User: How can a binder grip a surface where oily and aromatic side chains lie among acidic ones, which are costly to pull out of water? My target is an arsenic metallochaperone of the ArsD family from Betaproteobacteria, and my binder is a nanobody.

Target sequence: MRNIQIFELSQGGSGAVADESMADFAADVAWAIGQGAHIERFGFAEQPDEFARNTVVEDFVERSGYDALPLALVDGELAVAGRHPTRSELARWAGLAQPIPAGGCCSGGHCG

Starting nanobody: QVQLVESGGGLVQPGGSLRLSCAASGFTFLLYAMNWVRQPPGKGLEWVSAIDFEGDETYYADSVEGRFTIIRDNDKKMVYLQMTSLKTEDTAVYYCARVLGDEGIKDIDRLDPEGQGTQVTVSS

Here is the predicted structure of the unmutated complex.
């Protein structure tokens, strides 16, 4: 089970009436958490200390500015920048994806 | 290491103008609201102006509103204080100070000057 951390400028999607993609992402996060995923969301407006404590996030903001948020980190390493991860990405990182279990690679005659 | 280096002070006559500069280094500038504070001769620190970390909101003490303008340049990691219509009461050492995010904007007790400051003297 890997740790997923989402960093964004603000978590306040409900006050910003117009963004259906934020509502969809909130639903995807809630779904993944309900399935046992370890997902934390940090808004800079709400938890600025969490940005300052994370050197990966701090370095990325220094180099790329605010416009490249949101960031998704998996086990402390940058996985997605500039957009929210998809439900499939969250599921995969959290080990909730349906694909072939570990060790099972041979179906259809191809193994890598 | 964190550094804030103030410059641009000098001697001006009442009604004159100056632009103060603050060069920042050693920290992630985009995460910080920036403030100007000043210390008049023989007095404690007094908050002057602030600009939030995004640069969207500016704030001024009543005594300087309409005369001073705070500006930040994120590319150069600079903060400026454009001062006009200067009065003798503006005489002070001016410092810039940082605050993470928007915590403690205007809160003089959270604003620790880190640089040497720049002297502004308004005198006839």
């Amino acid at each position: 089970m890997r740790n997923i951390q989402i960093f964004e400028l603000s978590q306040g999607g409900s006050g910003a009436v117009a963004d259906e993609s934020m509502a969809d992402f909130a639903a995807d996060v809630a779904w993944a958490i309900g399935q046992g995923a370890h997902i934390e969301r940090f808004g800079f407006a709400e938890q600025p200390d969490e940005f300052a404590r994370n050197t990966v996030v701090e370095d990325f903001v220094e180099r790329s500015g605010y416009d490249a948020l949101p960031l998704a980190l998996v086990d402390g390493e940058l996985a997605v920048a500039g957009r929210h991860p998809t439900r499939s990405e969250l599921a995969r990182w959290a080990g909730l994806a349906q694909p072939i279990p570990a060790g099972g690679c041979c179906s259809g005659g191809h193994c890598g | 290491q964190v550094q804030l280096v103030e410059s641009g002070g000098g001697l001006v006559q009442p009604g004159g103008s100056l632009r103060l500069s603050c060069a920042a280094s050693g920290f992630t500038f985009l995460l910080y609201a920036m403030n100007w504070v000043r210390q008049p001769p023989g007095k404690g620190l007094e908050w002057v102006s602030a600009i939030d970390f995004e640069g969207d909101e500016t704030y001024y003490a009543d005594s300087v509103e309409g005369r001073f303008t705070i500006i930040r340049d994120n590319d150069k990691k600079m903060v400026y204080l454009q001062m006009t219509s200067l009065k003798t009461e503006d005489t002070a050492v001016y410092y810039c100070a940082r605050v993470l995010g928007d915590e403690g904007i205007k809160d003089i007790d959270r604003l620790d000057p880190e640089g040497q400051g720049t002297q502004v003297t308004v005198s006839s």

Reply: It has to cover the nonpolar patches while leaving the charges wet or paired. All structures and binding outcomes here are predicted by computation, and none is measured. Numbering runs sequentially along each chain, without an antibody scheme.

In the binder's first loop, CDR1, T28 meets target E58 and E62, L30 lies against V61 and Y66, and L31 touches F44. In CDR2, F53 covers target L9, F44 and Y66, and E54 also touches Y66. L100 of CDR3 rests on target P48, D49 and A52, while framework K77 forms a salt bridge with target E62.

User: The first step combines L31→F and E54→K. What happens?

Reply: The modelled interface improves, and both substitutions are carried forward. Where L31 reaches only target F44, F31 also meets F51, A52, E58 and V61, so the ring appears to fill a largely nonpolar hollow. K54 keeps the contact with target Y66, adds L9 and reverses a charge facing an acidic protein. Because they arrive together, neither can take sole credit.

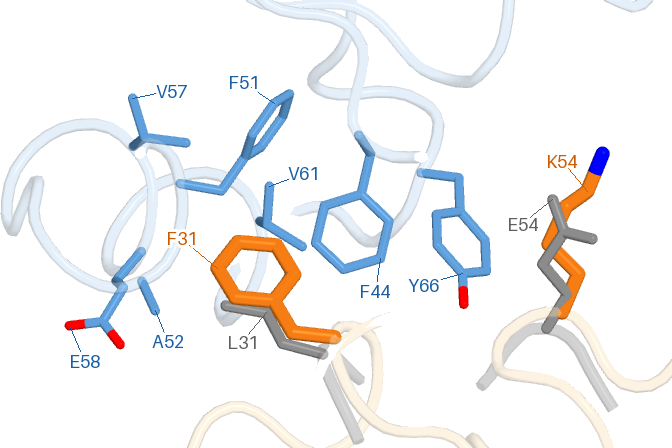
L31→F and E54→K beside target F44, F51, V61 and Y66, with old side chains gray, new ones orange and target residues blue. In every panel, a dashed line is a polar contact in that particular model; some don't hold up in repeat predictions, and the text doesn't count them.

User: What about G101→R, in CDR3?

Reply: Predicted binding is reduced, so G101 stays. Glycine only grazes target F44 and P48, whereas arginine lies against both and against A45, hydrogen bonding to the A45 backbone. However, binder F53 loses its contact with target L9, which suggests that making room for arginine disturbs the fit elsewhere.

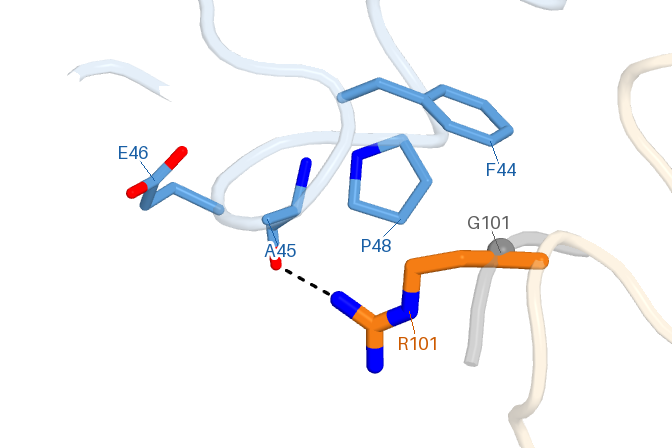
G101→R near target F44, A45, E46 and P48.

User: And D102→V, next door?

Reply: This improves predicted binding, and V102 joins the best design so far. The aspartate has no lasting contact, while valine settles against target F44 and A45. A small hydrocarbon branch probably suits that nonpolar edge better than a carboxylate does.

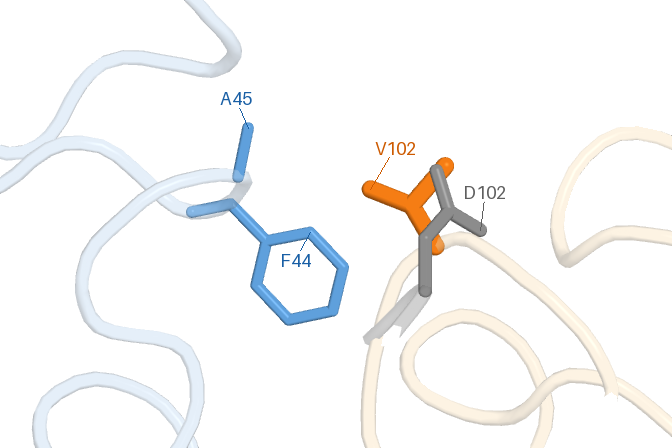
D102→V beside target F44 and A45.

User: How does K54→E fare together with D112→Y?

Reply: The modelled interface deteriorates sharply, and neither is kept. K54 rests on target Y66, but glutamate merely brushes L9, and binder V102 loses target F44. Position 112, in CDR3, makes no stable contact with either side chain. Restoring a negative charge is a plausible cause, though an indirect effect of Y112 cannot be excluded.

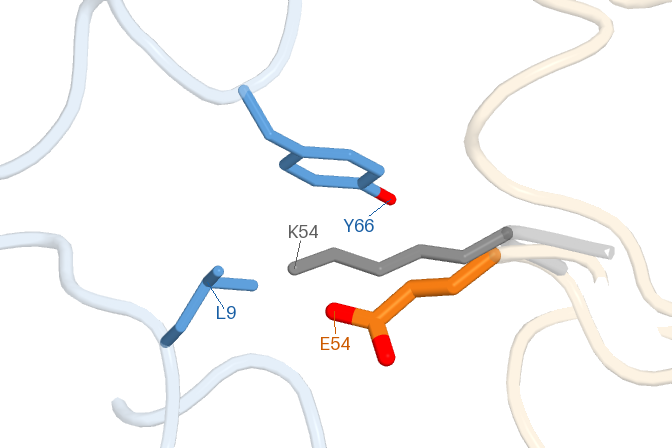
K54→E with target L9 and Y66.

User: What does K54→I do?

Reply: It reduces predicted binding, so lysine remains. Both side chains lie against target Y66, leaving the difference unexplained by contacts. Lysine's charge or flexibility may matter.

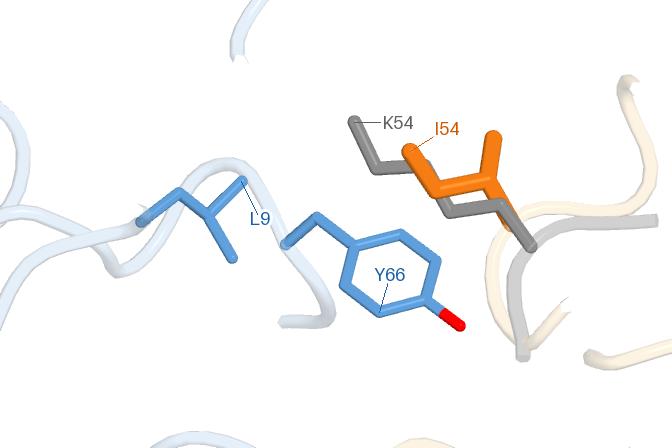
K54→I next to target L9 and Y66.

User: The next step is I108→P, further along CDR3.

Reply: Predicted binding is improved, and P108 is adopted. Neither residue holds a contact with the target, so the gain has no direct explanation. Proline restricts the backbone and might steady the loop carrying L100 and V102.

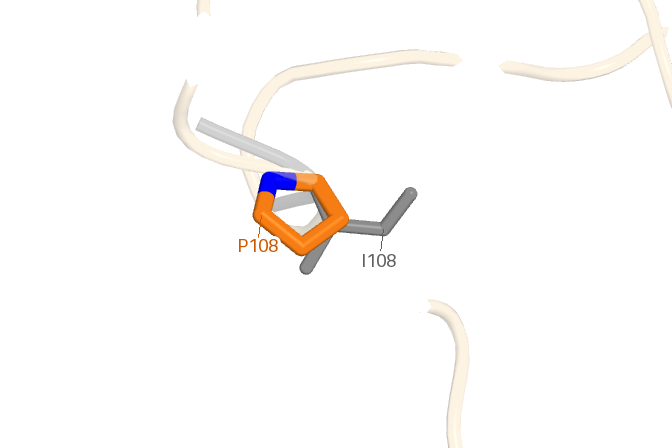
I108→P, with no target residue near enough to draw.

User: What if a hydroxyl is added, with F31→Y?

Reply: The modelled interface deteriorates, and F31 is retained. Tyrosine touches the same target residues and adds hydrogen bonds to the backbone of F51 and E58. Those bonds may not repay the cost of stripping water from the hydroxyl and fitting it into a snug hollow.

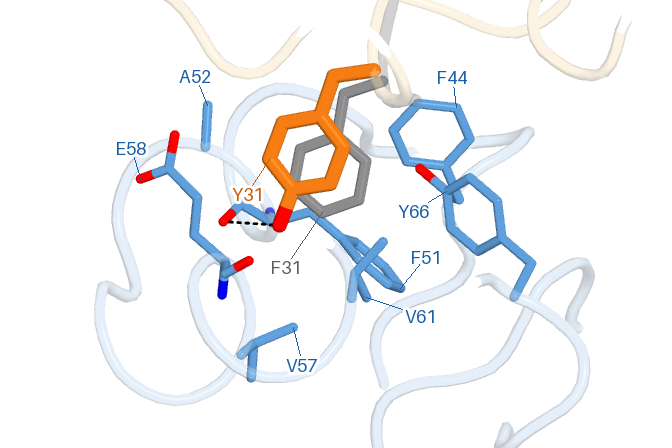
F31→Y among target F44, F51, A52, E58 and V61.

User: And F31→M with L100→M?

Reply: Predicted binding is greatly reduced, so both are dropped. F31 normally occupies the hollow by target F44 and F51, and L100 covers P48, D49 and A52. With the methionines, the nanobody cannot be placed reliably, so new contacts are unknown. Flexible chains may fit these spots poorly, but their effects cannot be separated.

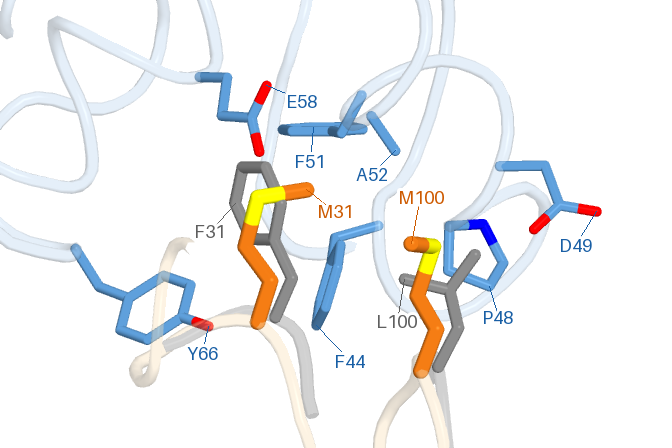
F31→M and L100→M near target F44, P48, D49, F51 and A52.

User: How about an aromatic residue in CDR2, K54→Y?

Reply: That reduces predicted binding, and K54 stays. Tyrosine meets target Y66 just as lysine does and finds no new partner. Pairing the rings apparently does not replace what lysine offers.

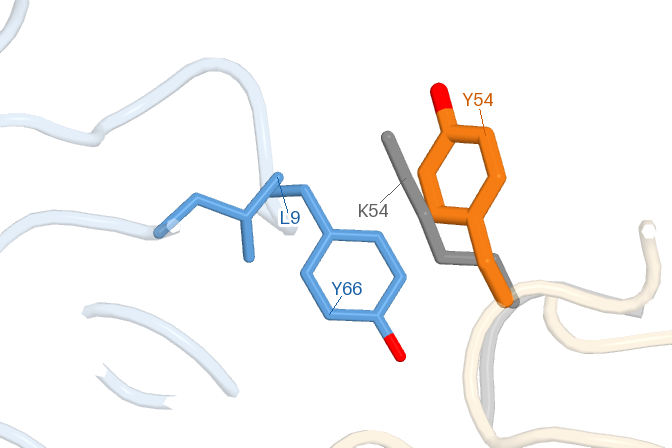
K54→Y alongside target L9 and Y66.

User: What comes of G101→M?

Reply: The modelled interface deteriorates severely, so glycine is kept. Its light touch on target F44 and P48 gives way to a complex too uncertain to read. Taken with the arginine result, this suggests that the position needs glycine's small size or backbone freedom.

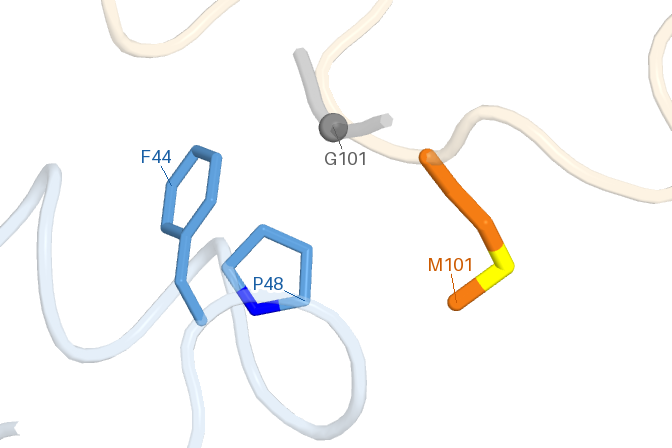
G101→M by target F44 and P48.

User: Back in CDR1, what about F29→H?

Reply: Predicted binding is reduced, and F29 remains. Either ring only skims target E62, so the contacts offer no reason. Phenylalanine here often tucks into an antibody's own core, and may support the loop better than polar histidine.

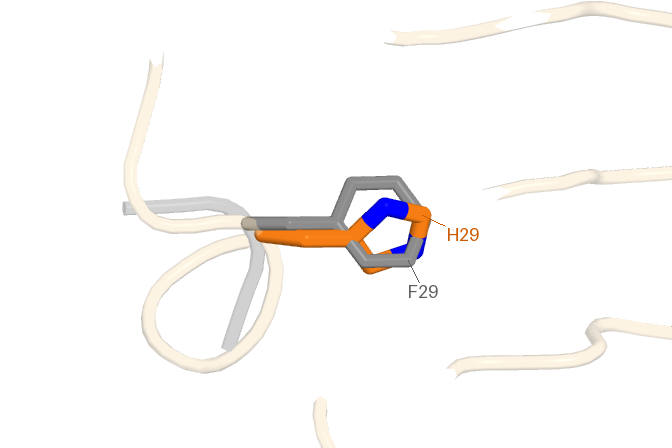
F29→H, with no target residue within drawing range.

User: Suppose F29→R comes with K54→M.

Reply: There is a large reduction in predicted binding, and the pair is discarded. F29 scarcely reaches target E62 and K54 leans on Y66, but the variant has no dependable placement for comparison. Arginine could unsettle CDR1, and methionine removes a charge from CDR2. Either or both may be responsible.

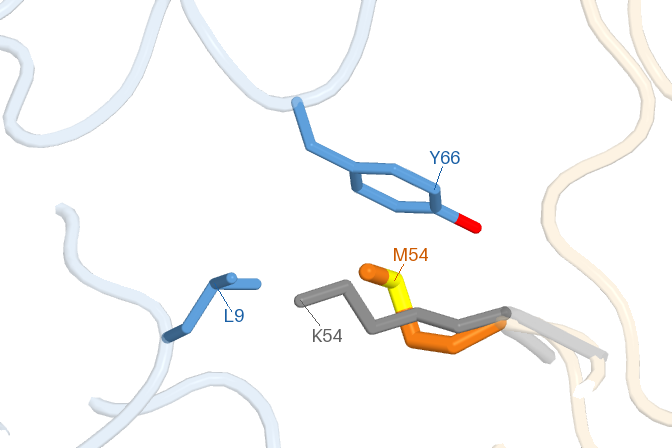
K54→M near target L9 and Y66, with the variant laid onto the earlier design's pose.

User: What does L30→Y bring?

Reply: Predicted binding is essentially unchanged, so the best design so far keeps leucine. Both residues contact target V61, G65 and Y66, and tyrosine also reaches E62, without evident benefit. The backbone hydrogen bond to Y66 survives, which may help explain the tolerance.

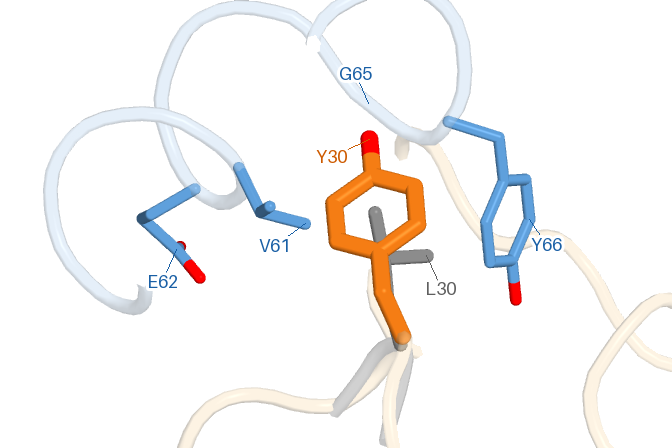
L30→Y against target V61, E62, G65 and Y66.

User: And K54→L?

Reply: The modelled interface deteriorates, leaving lysine in place. Leucine still touches target Y66, but binder F53 loses its backbone hydrogen bond to that residue. Since isoleucine and tyrosine also fall short, covering Y66 seems insufficient. Positive charge may help, although K54 shows no salt bridge.

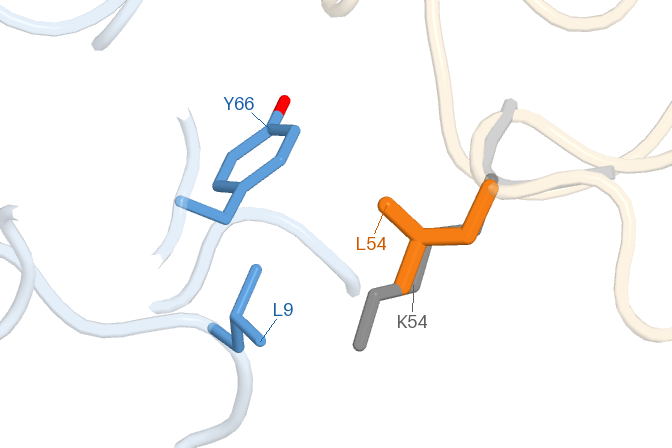
K54→L beside target L9 and Y66.

User: What happens with L100→V?

Reply: Predicted binding is strongly reduced, and L100 stays. Leucine spans target P48, D49 and A52, while the valine variant yields no trustworthy arrangement. Valine is shorter and branches nearer the backbone, so it may fail to reach that helix or may distort the loop.

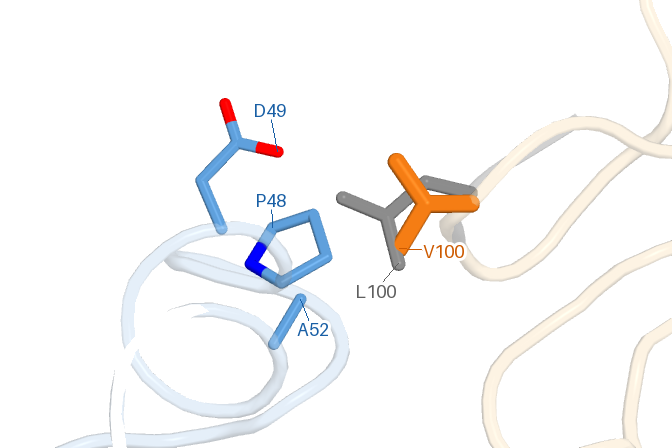
L100→V near target P48, D49 and A52.

User: How do T28→Y and F31→N do together?

Reply: The modelled interface deteriorates greatly, and neither is adopted. T28 hydrogen bonds to target E58 and F31 sits in the adjoining hollow, but where their replacements lie is uncertain. Small, polar asparagine seems ill suited to the hollow, and tyrosine could crowd its rim. This step isolates neither effect.

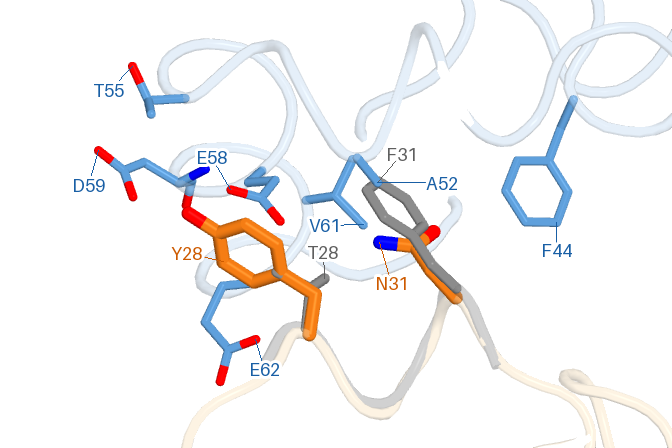
T28→Y and F31→N near target F44, A52, E58 and E62, with the variant superimposed on the earlier design's pose.

User: What about T28→H alone?

Reply: Predicted binding is much reduced, so threonine is retained. Histidine keeps the contact and hydrogen bond with target E58, adds a bond to D59 and touches E62. Meanwhile binder L30 trades target G65 for E62, and F31 loses A52. The larger residue seems to shift CDR1, gaining polar contacts at the expense of nonpolar fit.

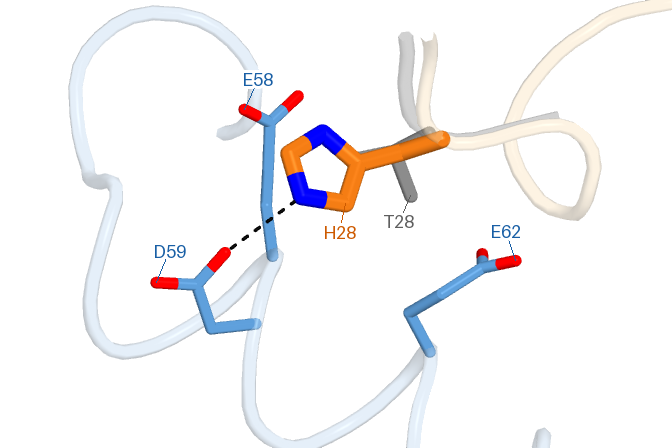
T28→H with target E58, D59 and E62.

User: Which design comes out best overall?

Reply: It is the one carrying L31→F, E54→K, D102→V and I108→P. Its predicted binding is greatly improved over the start, although confidence in the modelled interface is only moderate.

Final nanobody: QVQLVESGGGLVQPGGSLRLSCAASGFTFLFYAMNWVRQPPGKGLEWVSAIDFKGDETYYADSVEGRFTIIRDNDKKMVYLQMTSLKTEDTAVYYCARVLGVEGIKDPDRLDPEGQGTQVTVSS

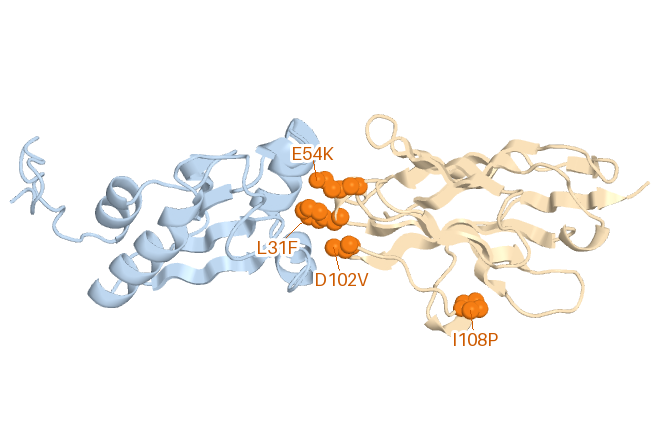
The whole final complex, with the target pale blue, the binder pale orange and side chains that differ from the start as orange spheres.

User: So what does this target want from a binder?

Reply: The predictions favor closely fitted nonpolar side chains: F31 in the hollow between target F44, F51 and V61, L100 on the helix at P48 and A52, and V102 against F44 and A45. Binder F53 and L30 hold target Y66 through packing and backbone hydrogen bonds, with tyrosine tolerated at 30. Around these, the favored design has a small T28 bonded to target E58, K77 paired with E62, and lysine at 54 beside Y66. Binder F29, G101 and P108 may help through loop shape.

The predictions argue against bulk at 28 or 101, a hydroxyl on the ring at 31, shortening L100, aspartate at 102 and hydrophobic replacements for K54. Extra hydrogen bonds are not favored for their own sake, especially when they come with a loss of existing packing.